Researcher: The target is a cupin domain-containing protein from a Chloroflexota bacterium.

Target sequence: MPSVRLSDLEPLELIAGVSARIASSENIMLSHVEFDEGCQVPEHRHPNEQCGIVISGRIRFTIAGEEHVVEAGDFFMIPPNEIHSAVAIDGPAVALDIFVPPRSDYLERRNQAFGG

Starting binder sequence: SKRQKMEELRKELERIKNSKASPEEKAKQLAALMGKLFDVVPEIKEPNGKAFDKRNKALMEEAEALGGKEREKKYEKIQRRNEVILQGYFDMQ

Predicted structure:
């Protein structure tokens, strides 16, 4: 199916207060991420290149030790293996994350959460 | 050390997953383990910890309102949810 309604996807709670609806092709993952107000994805890294857009709200990214407040409508870029964190500020936030290649750990966690 | 505490929590997760405890018991043990994790990683204790506690309480109240196999199925979902969230934090370390 070449299109997917977000309402048809089960939200996967990636960490407390941060959940994602995930659609993936062979080479690219789309992750529609919702942050509860003030919730943080702590500092981490992954080999997948990540970019995206803030759909609503404001997210403060720390990327390679530099803070970037990204507003709704603005892009962000995180190179492979770059240390980063993210926090929703001044309210809840929504972003689209794009991962190349797909996050295999997310796919496994989705299977663990909803499979069986 | 923080690293030692995190490793102890990883081992506890595996112990709970591999135990013969019921889904209800595992869901509760995993929620308690999440509390210990928040003590080790203070930058996520609030507000992420509050978000976890609020949702976990609501889910368990829904399960407590059920009986028989439906209650067991609900606790299985809560167990899986709590396992996945814990694994997510450990994967970041």
């Amino acid at each position: 199916m070449p299109s997917v309604r977000l309402s048809d996807l089960e939200p996967l709670e990636l960490i407390a207060g941060v959940s994602a609806r995930i659609a993936s092709s062979e080479n690219i993952m789309l992750s529609h991420v919702e942050f509860d107000e003030g919730c943080q994805v702590p500092e981490h890294r992954h080999p997948n290149e990540q970019c995206g857009i803030v759909i609503s709200g404001r997210i403060r990214f720390t990327i390679a030790g530099e803070e970037h407040v990204v507003e709704a409508g603005d892009f962000f870029m995180i190179p492979p293996n770059e240390i980063h964190s993210a926090v929703a500020i001044d309210g809840p936030a929504v972003a689209l994350d794009i991962f190349v290649p797909p996050r295999s750990d997310y796919l496994e966690r989705r299977n663990q959460a909803f499979g069986g | 050390s923080k690293r030692q505490k995190m490793e102890e929590l990883r081992k506890e997760l595996e112990r709970i997953k591999n135990s013969k405890a019921s889904p209800e018991e595992k869901a509760k043990q995993l929620a308690a383990l999440m509390g210990k994790l928040f003590d080790v990683v203070p930058e996520i204790k609030e507000p992420n910890g509050k978000a976890f506690d609020k949702r976990n309480k609501a889910l368990m109240e829904e399960a407590e309102a059920l009986g028989g196999k439906e209650r067991e199925k609900k606790y299985e979902k809560i167990q899986r949810r709590n396992e996945v969230i814990l694994q997510g934090y450990f994967d970041m370390q």

Modeller: All structures and binding outcomes here are computed estimates, untested by experiment.

Researcher: Is P47S, in the binder's third helix, predicted to make it stickier to the target?

Modeller: Yes, stickier. Pro47 rests against the target's Gly38 and Cys39, while serine only grazes them and Gln40. The binder's Ile44 gains contact with target Gln40, and its Asn48 and Ile85 with target Ala16, although two hydrogen bonds and a salt bridge disappear. Removing the rigid proline may let the helix settle differently. This mutant becomes the best design so far.

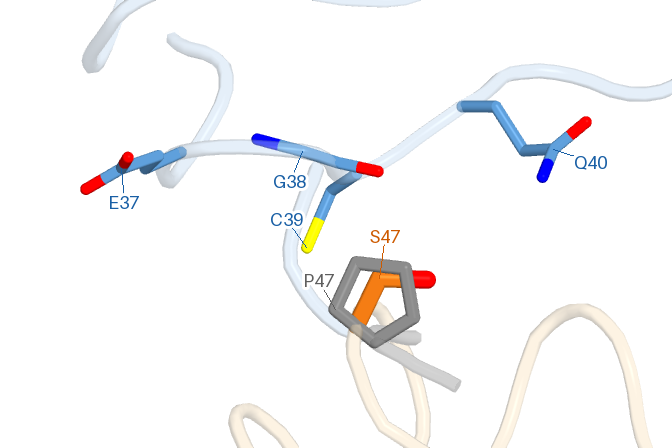
P47S beside target Gly38, Cys39 and Gln40, with the old side chain gray, the new one orange and target residues blue. The close-ups each come from a single predicted structure, whose polar contacts are dashed; the text follows the consensus of the predictions, so the two can differ.

Researcher: Is R80M, in helix 4, a stronger or weaker binder than that?

Modeller: Weaker, by prediction. Arg80 skims the target's Gln112, Ala113 and Gly115. Methionine sits more firmly on Gln112, but the binder's Ile85 loses target Ala16. These contacts don't clearly explain the decline. Arginine stays.

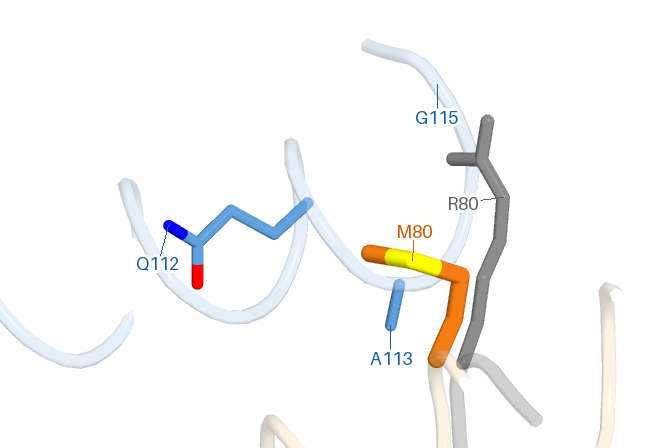
R80M near target Gln112, Ala113 and Gly115.

Researcher: If the best design so far acquires Y89Q, which way does binding move?

Modeller: Probably nowhere; the prediction stays flat. Tyr89, in helix 4, lies against the target's Ile15 and Pro42. Glutamine keeps Ile15 and trades Pro42 for a hydrogen bond to the target's Ala16 backbone, which plausibly compensates. With no gain, tyrosine remains.

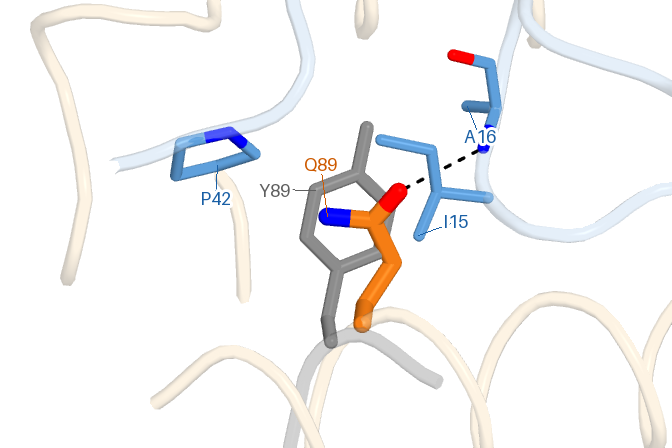
Y89Q with target Ile15, Ala16 and Pro42.

Researcher: What is the expected affinity change for Y89W?

Modeller: A decrease. Tryptophan touches the same target residues, Ile15 and Pro42, but the binder's Ile85 loses its hold on Ile15. The larger ring may crowd its neighbor off that hydrophobic spot, so it isn't kept.

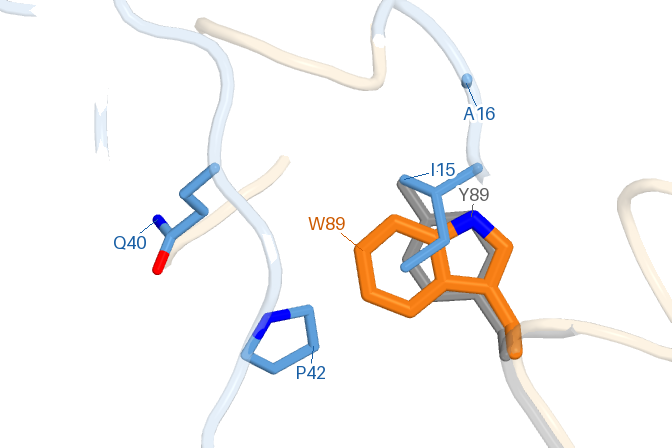
Y89W with target Ile15, Ala16 and Pro42.

Researcher: Is binding worse or better with N48Q, A51Y, L59E and Y89F together?

Modeller: Far worse in the prediction, with no reliable placement on the target. In helix 3, Asn48 normally hydrogen-bonds to the backbone of target Ala16 and Gln40, Ala51 touches target Asp36, and Leu59 makes no lasting contact. Longer side chains at 48 and 51 may not fit, and Phe89 lacks tyrosine's hydroxyl, but the four effects can't be separated. All are dropped.

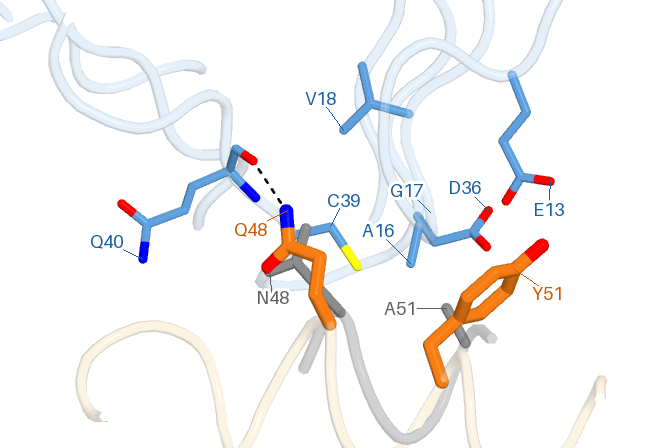
N48Q and A51Y near target Ala16, Asp36, Cys39 and Gln40.

Researcher: Do F38Y, F52I, R81F and M92W make the binder stickier?

Modeller: No, it is predicted to be much less sticky, and its position becomes uncertain. Phe38 in helix 2 grazes target Ala16, and Phe52 in helix 3 rests on it. In helix 4, Arg81 forms a salt bridge with target Glu13, and Met92 nestles against target Val41, Pro42 and His44. Phenylalanine can't supply that bridge, and tryptophan may be too bulky, though neither is tested alone. None is retained.

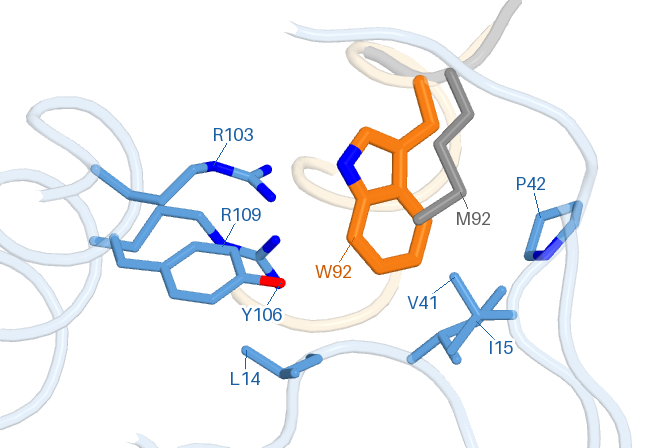
M92W near target Ile15, Val41 and Pro42.

Researcher: Is the mutant with E43D, R80E, I85V and Y89R stronger or weaker?

Modeller: Weaker, as modelled. Asp43 in helix 3 is as marginal a contact as the glutamate it replaces, and Glu80 loses arginine's light touch on the target. Val85 no longer reaches target Ile15, and Arg89 gives up target Pro42. Thinner hydrophobic packing could outweigh a new hydrogen bond from the binder's Ser47 to target Gln40. The set is discarded.

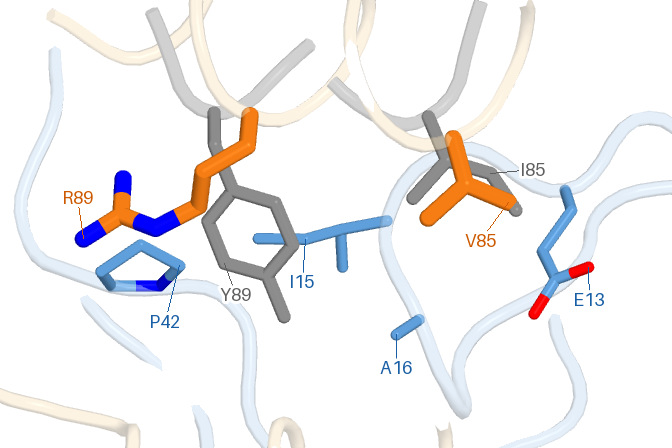
I85V and Y89R with target Glu13, Ile15, Ala16 and Pro42.

Researcher: Which way would binding move with I85D alone?

Modeller: Sharply downward, the prediction says. Ile85, in helix 4, covers the target's Glu13, Ile15 and Ala16. Aspartate keeps only Glu13, and the binder's Met92 slips off target Pro42. Replacing a hydrophobic contact with a negative charge beside a glutamate is the likely problem, and a restored salt bridge from binder Arg55 to Glu13 doesn't rescue it. Isoleucine stays.

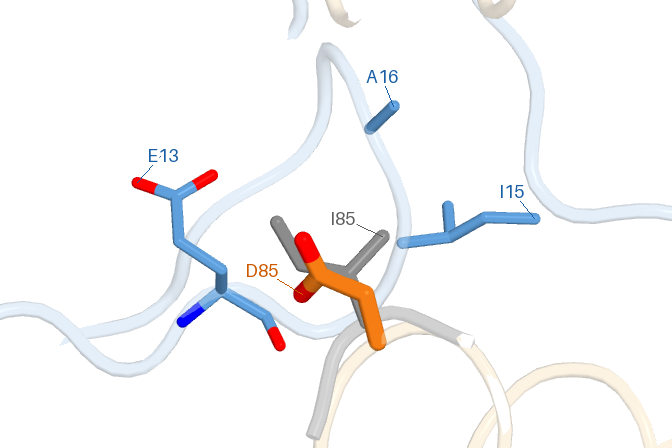
I85D with target Glu13, Ile15 and Ala16.

Researcher: What affinity change is expected from N48W with V84D?

Modeller: A large decrease, with no dependable bound arrangement. Tryptophan is much bulkier than Asn48 and unlikely to reproduce its hydrogen bonds to the target backbone. Val84, in helix 4, sits against the target's helical Arg109, Gln112 and Ala113, where aspartate could be costly to bury. Either swap might be responsible, and neither is kept.

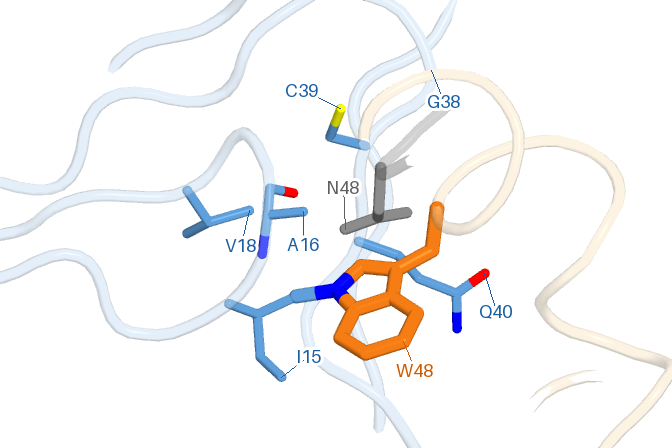
N48W near target Ala16, Cys39 and Gln40.

Researcher: Is binding worse or better with I44S, N48I, I85V and G88R?

Modeller: Much worse by prediction, and the complex is too uncertain to read. Ile44 in helix 3 leans on target Gln40, so serine removes packing surface, as does valine at 85. Isoleucine at 48 has no side-chain hydrogen-bonding group. Gly88, in helix 4, lies close to target Leu14, Ile15 and Arg109, where arginine might be crowded or repelled. No single cause stands out, and all four go.

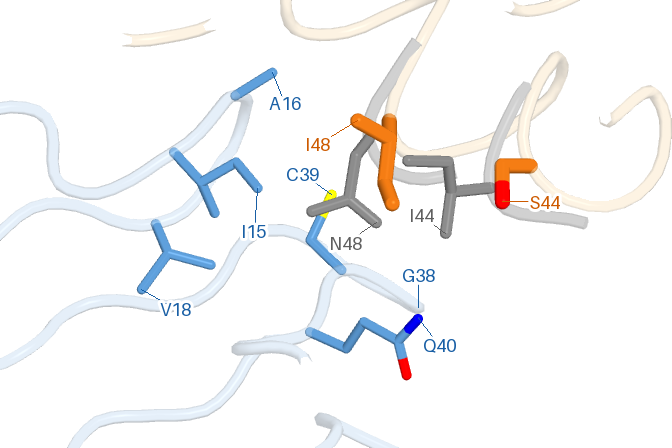
N48I and I44S near target Ala16, Cys39 and Gln40.

Researcher: Do E46K and F52E, both in helix 3, make the binder stickier?

Modeller: Yes, the prediction is stickier. Position 46 has no steady contact before or after. Glu52 keeps phenylalanine's contact with target Ala16 and adds a hydrogen bond to its backbone. The binder shifts, so Ser47 and Asn48 gain hydrogen bonds to target Gln40, while Asn48 leaves Ala16 and Ile44 leaves Gln40. A polar group may suit this exposed target backbone, but the credit belongs to the pair. This is now the best design so far.

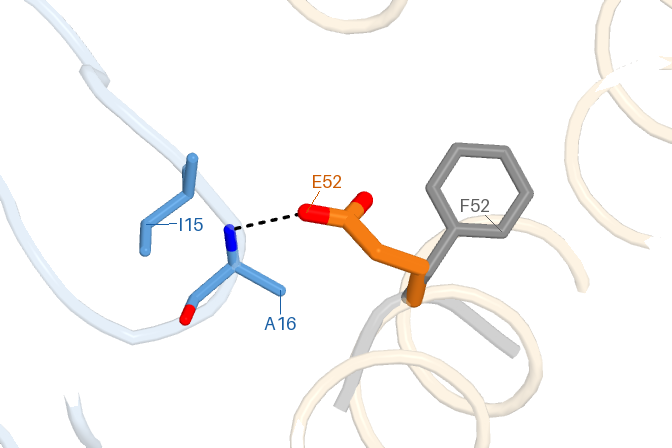
F52E beside target Ile15 and Ala16, with the old binder laid onto the new pose.

Researcher: Is the F38Y and E76Q mutant stronger or weaker than that?

Modeller: Weaker, in the prediction. Phe38 now has no steady contact, and tyrosine only brushes target Ile15 and Ala16. Position 76, in helix 4, stays out of contact. The binder's Ser47 and Asn48 give up their new bonds to target Gln40 for bonds to the target backbone at Gly38 and Ala16. That may be a poor trade, and the pair is dropped.

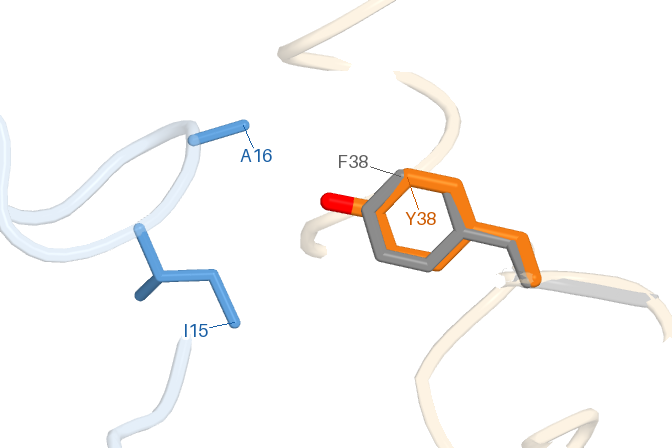
An overlay showing F38Y near target Ile15 and Ala16.

Researcher: Suppose the best design so far acquires S47H, A51E, R80I and R81V. Where does binding go?

Modeller: Far downward in the model, with no trustworthy pose. Ser47's hydrogen bond to target Gln40 and Ala51's light contact with target Ala16 both come from small side chains that are now enlarged. Arg80 only skims target Gln112, but valine at 81 can't preserve the salt bridge to target Glu13. Crowding and lost charge pairing may both contribute. Nothing carries forward.

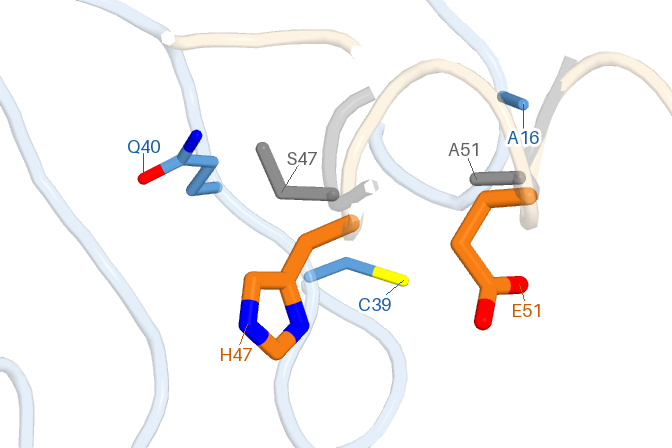
An overlay showing A51E and S47H near target Ala16, Cys39 and Gln40.

Researcher: What is the expected affinity change with S47A, E52R, R80E and M92R?

Modeller: A large decrease, again without a credible complex. Alanine removes the hydroxyl that bonds to target Gln40. The charges reverse at 52, beside target Ala16, and at 80, near target Gln112. Arginine also brings charge to where Met92 fits against target Pro42 and His44. Their shares of the loss are unknown, and none is kept.

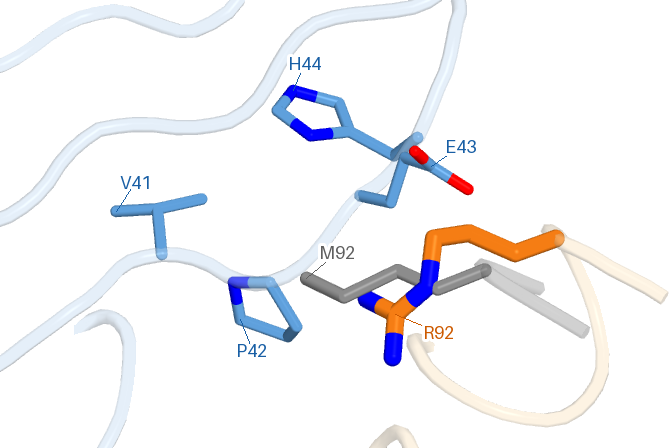
An overlay showing M92R near target Val41, Pro42 and His44.

Researcher: Is binding worse or better with F38Y and V41N?

Modeller: It is predicted to be far worse. Tyr38 grazes target Ala16, and the binder's loop position 41 makes no steady contact with either side chain. Ser47 and Asn48 again exchange bonds to target Gln40 for target backbone bonds, and Asn48 loses target Pro42. The contacts don't explain so large a drop; perhaps valine supports the binder's own fold. Both swaps are left behind.

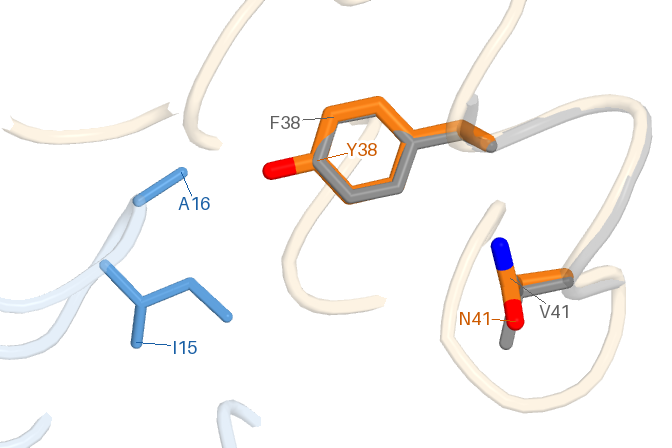
An overlay showing F38Y and V41N with target Ile15 and Ala16.

Researcher: Do G35Q, F38Y, K50P and K74M make the binder stickier?

Modeller: Yes, stickier as computed. Positions 35, 50 and 74, in helices 2, 3 and 4, make no steady target contact before or after, and Tyr38 just brushes target Ile15 and Ala16. The binder shifts, and Ser47 settles against target Gln40 while keeping its hydrogen bond. Asn48 sheds some contacts with target Gln40 and Pro42, but gains Ile15 and again bonds to the backbone of both Ala16 and Gln40. The benefit seems indirect, and tyrosine can't take the credit, since it also appears in mutants that lose ground. All four swaps join the best design so far.

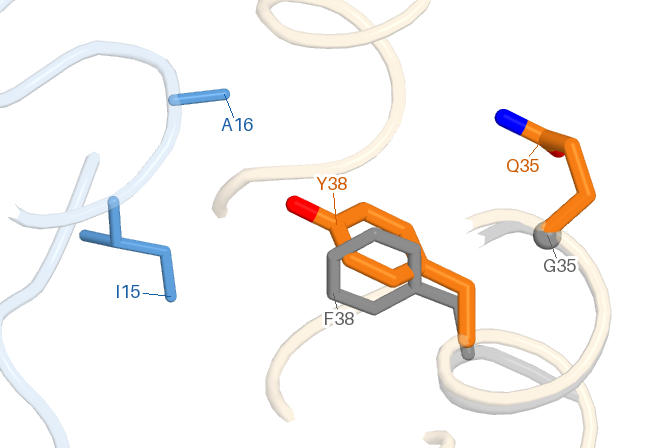
F38Y and G35Q near target Ile15 and Ala16, with the old binder laid onto the new pose.

Researcher: Is N48Q with I85F a stronger or weaker binder?

Modeller: Much weaker by prediction, with no settled position. Asn48 fits against target Ile15 and Cys39 while making its two backbone bonds, and glutamine's extra carbon could misplace the amide. A phenyl ring may likewise overfill Ile85's place on target Glu13 and Ile15. The two effects can't be told apart, and both swaps are dropped.

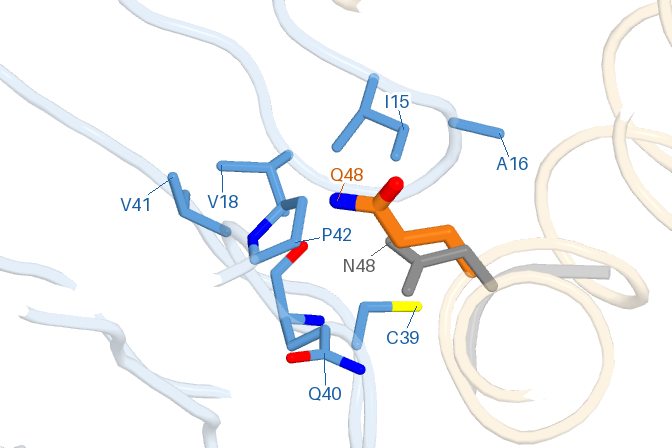
An overlay showing N48Q near target Ile15, Ala16, Cys39 and Gln40.

Researcher: Which direction would binding take with E43P and A51D?

Modeller: Steeply downward, the model suggests, and the binding pose is unresolved. Glu43 hardly touches target Gln40, but proline could alter helix 3. Ala51 now sits against target Ala16, and aspartate would add bulk and negative charge near target Asp36. Either could matter, and neither is adopted.

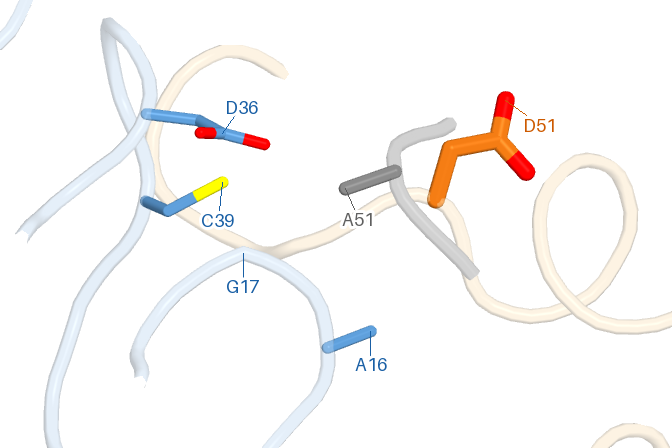
An overlay showing A51D near target Ala16, Gly17, Asp36 and Cys39.

Researcher: What affinity change is expected for I44E with A51I?

Modeller: A large decrease, with no convincing placement. Glutamate puts a charge where Ile44 makes a hydrophobic contact with target Pro42. Isoleucine at 51 is uncharged but may be too large beside target Ala16. Every mutant enlarging Ala51 fares badly, though always with other swaps present. Both are dropped.

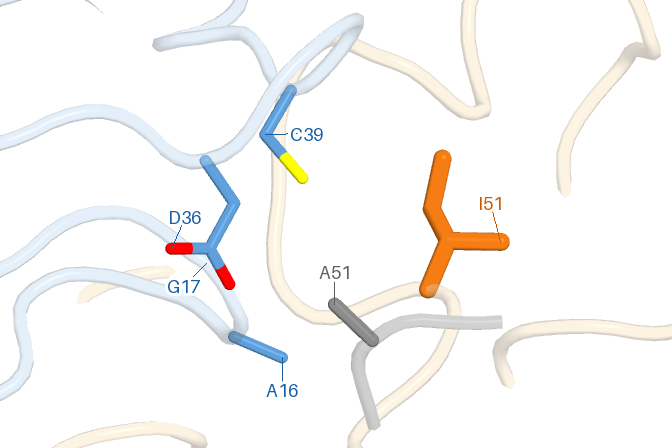
An overlay showing A51I near target Ala16, Gly17, Asp36 and Cys39.

Researcher: Which design comes out best overall?

Modeller: The one carrying G35Q, F38Y, E46K, P47S, K50P, F52E and K74M. It is predicted to bind far better than the starting design, with a confidently modelled interface.

Final sequence: SKRQKMEELRKELERIKNSKASPEEKAKQLAALMQKLYDVVPEIKKSNGPAEDKRNKALMEEAEALGGKEREKMYEKIQRRNEVILQGYFDMQ

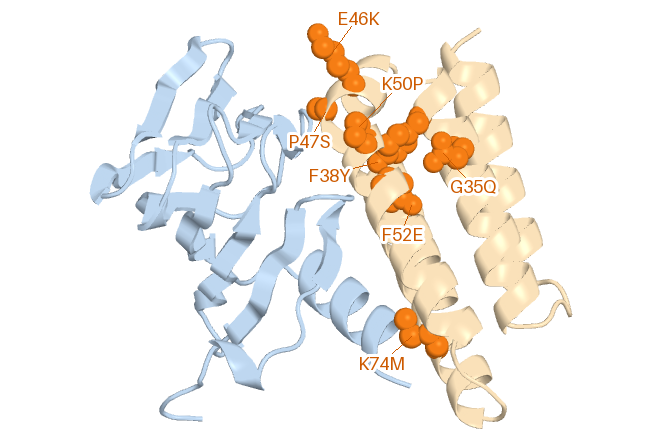
The whole final complex, with the target pale blue, the binder pale orange and side chains that differ from the start as orange spheres.

Researcher: What does this target want from a binder?

Modeller: The predictions favor small and polar side chains on helix 3. Ser47 hydrogen-bonds to target Gln40, Asn48 links the target backbone at Ala16 and Gln40, and Ala51 and Glu52 rest against Ala16. Around them, the models favor moderately sized hydrophobic groups: Ile85 on target Glu13 and Ile15, Val84 on the target helix, and Ile44, Tyr89 and Met92 on target Pro42, with Met92 also reaching His44. Arg55 and Arg81 supply positive charge for target Glu13.

The clearest things to avoid, from single swaps, are aspartate at 85, tryptophan at 89 and methionine at 80, while glutamine at 89 is tolerated. Replacing Asn48 or Arg81, enlarging Ala51, or putting charge at 44, 84 or 92 also looks unfavorable, although that evidence comes only from combined swaps.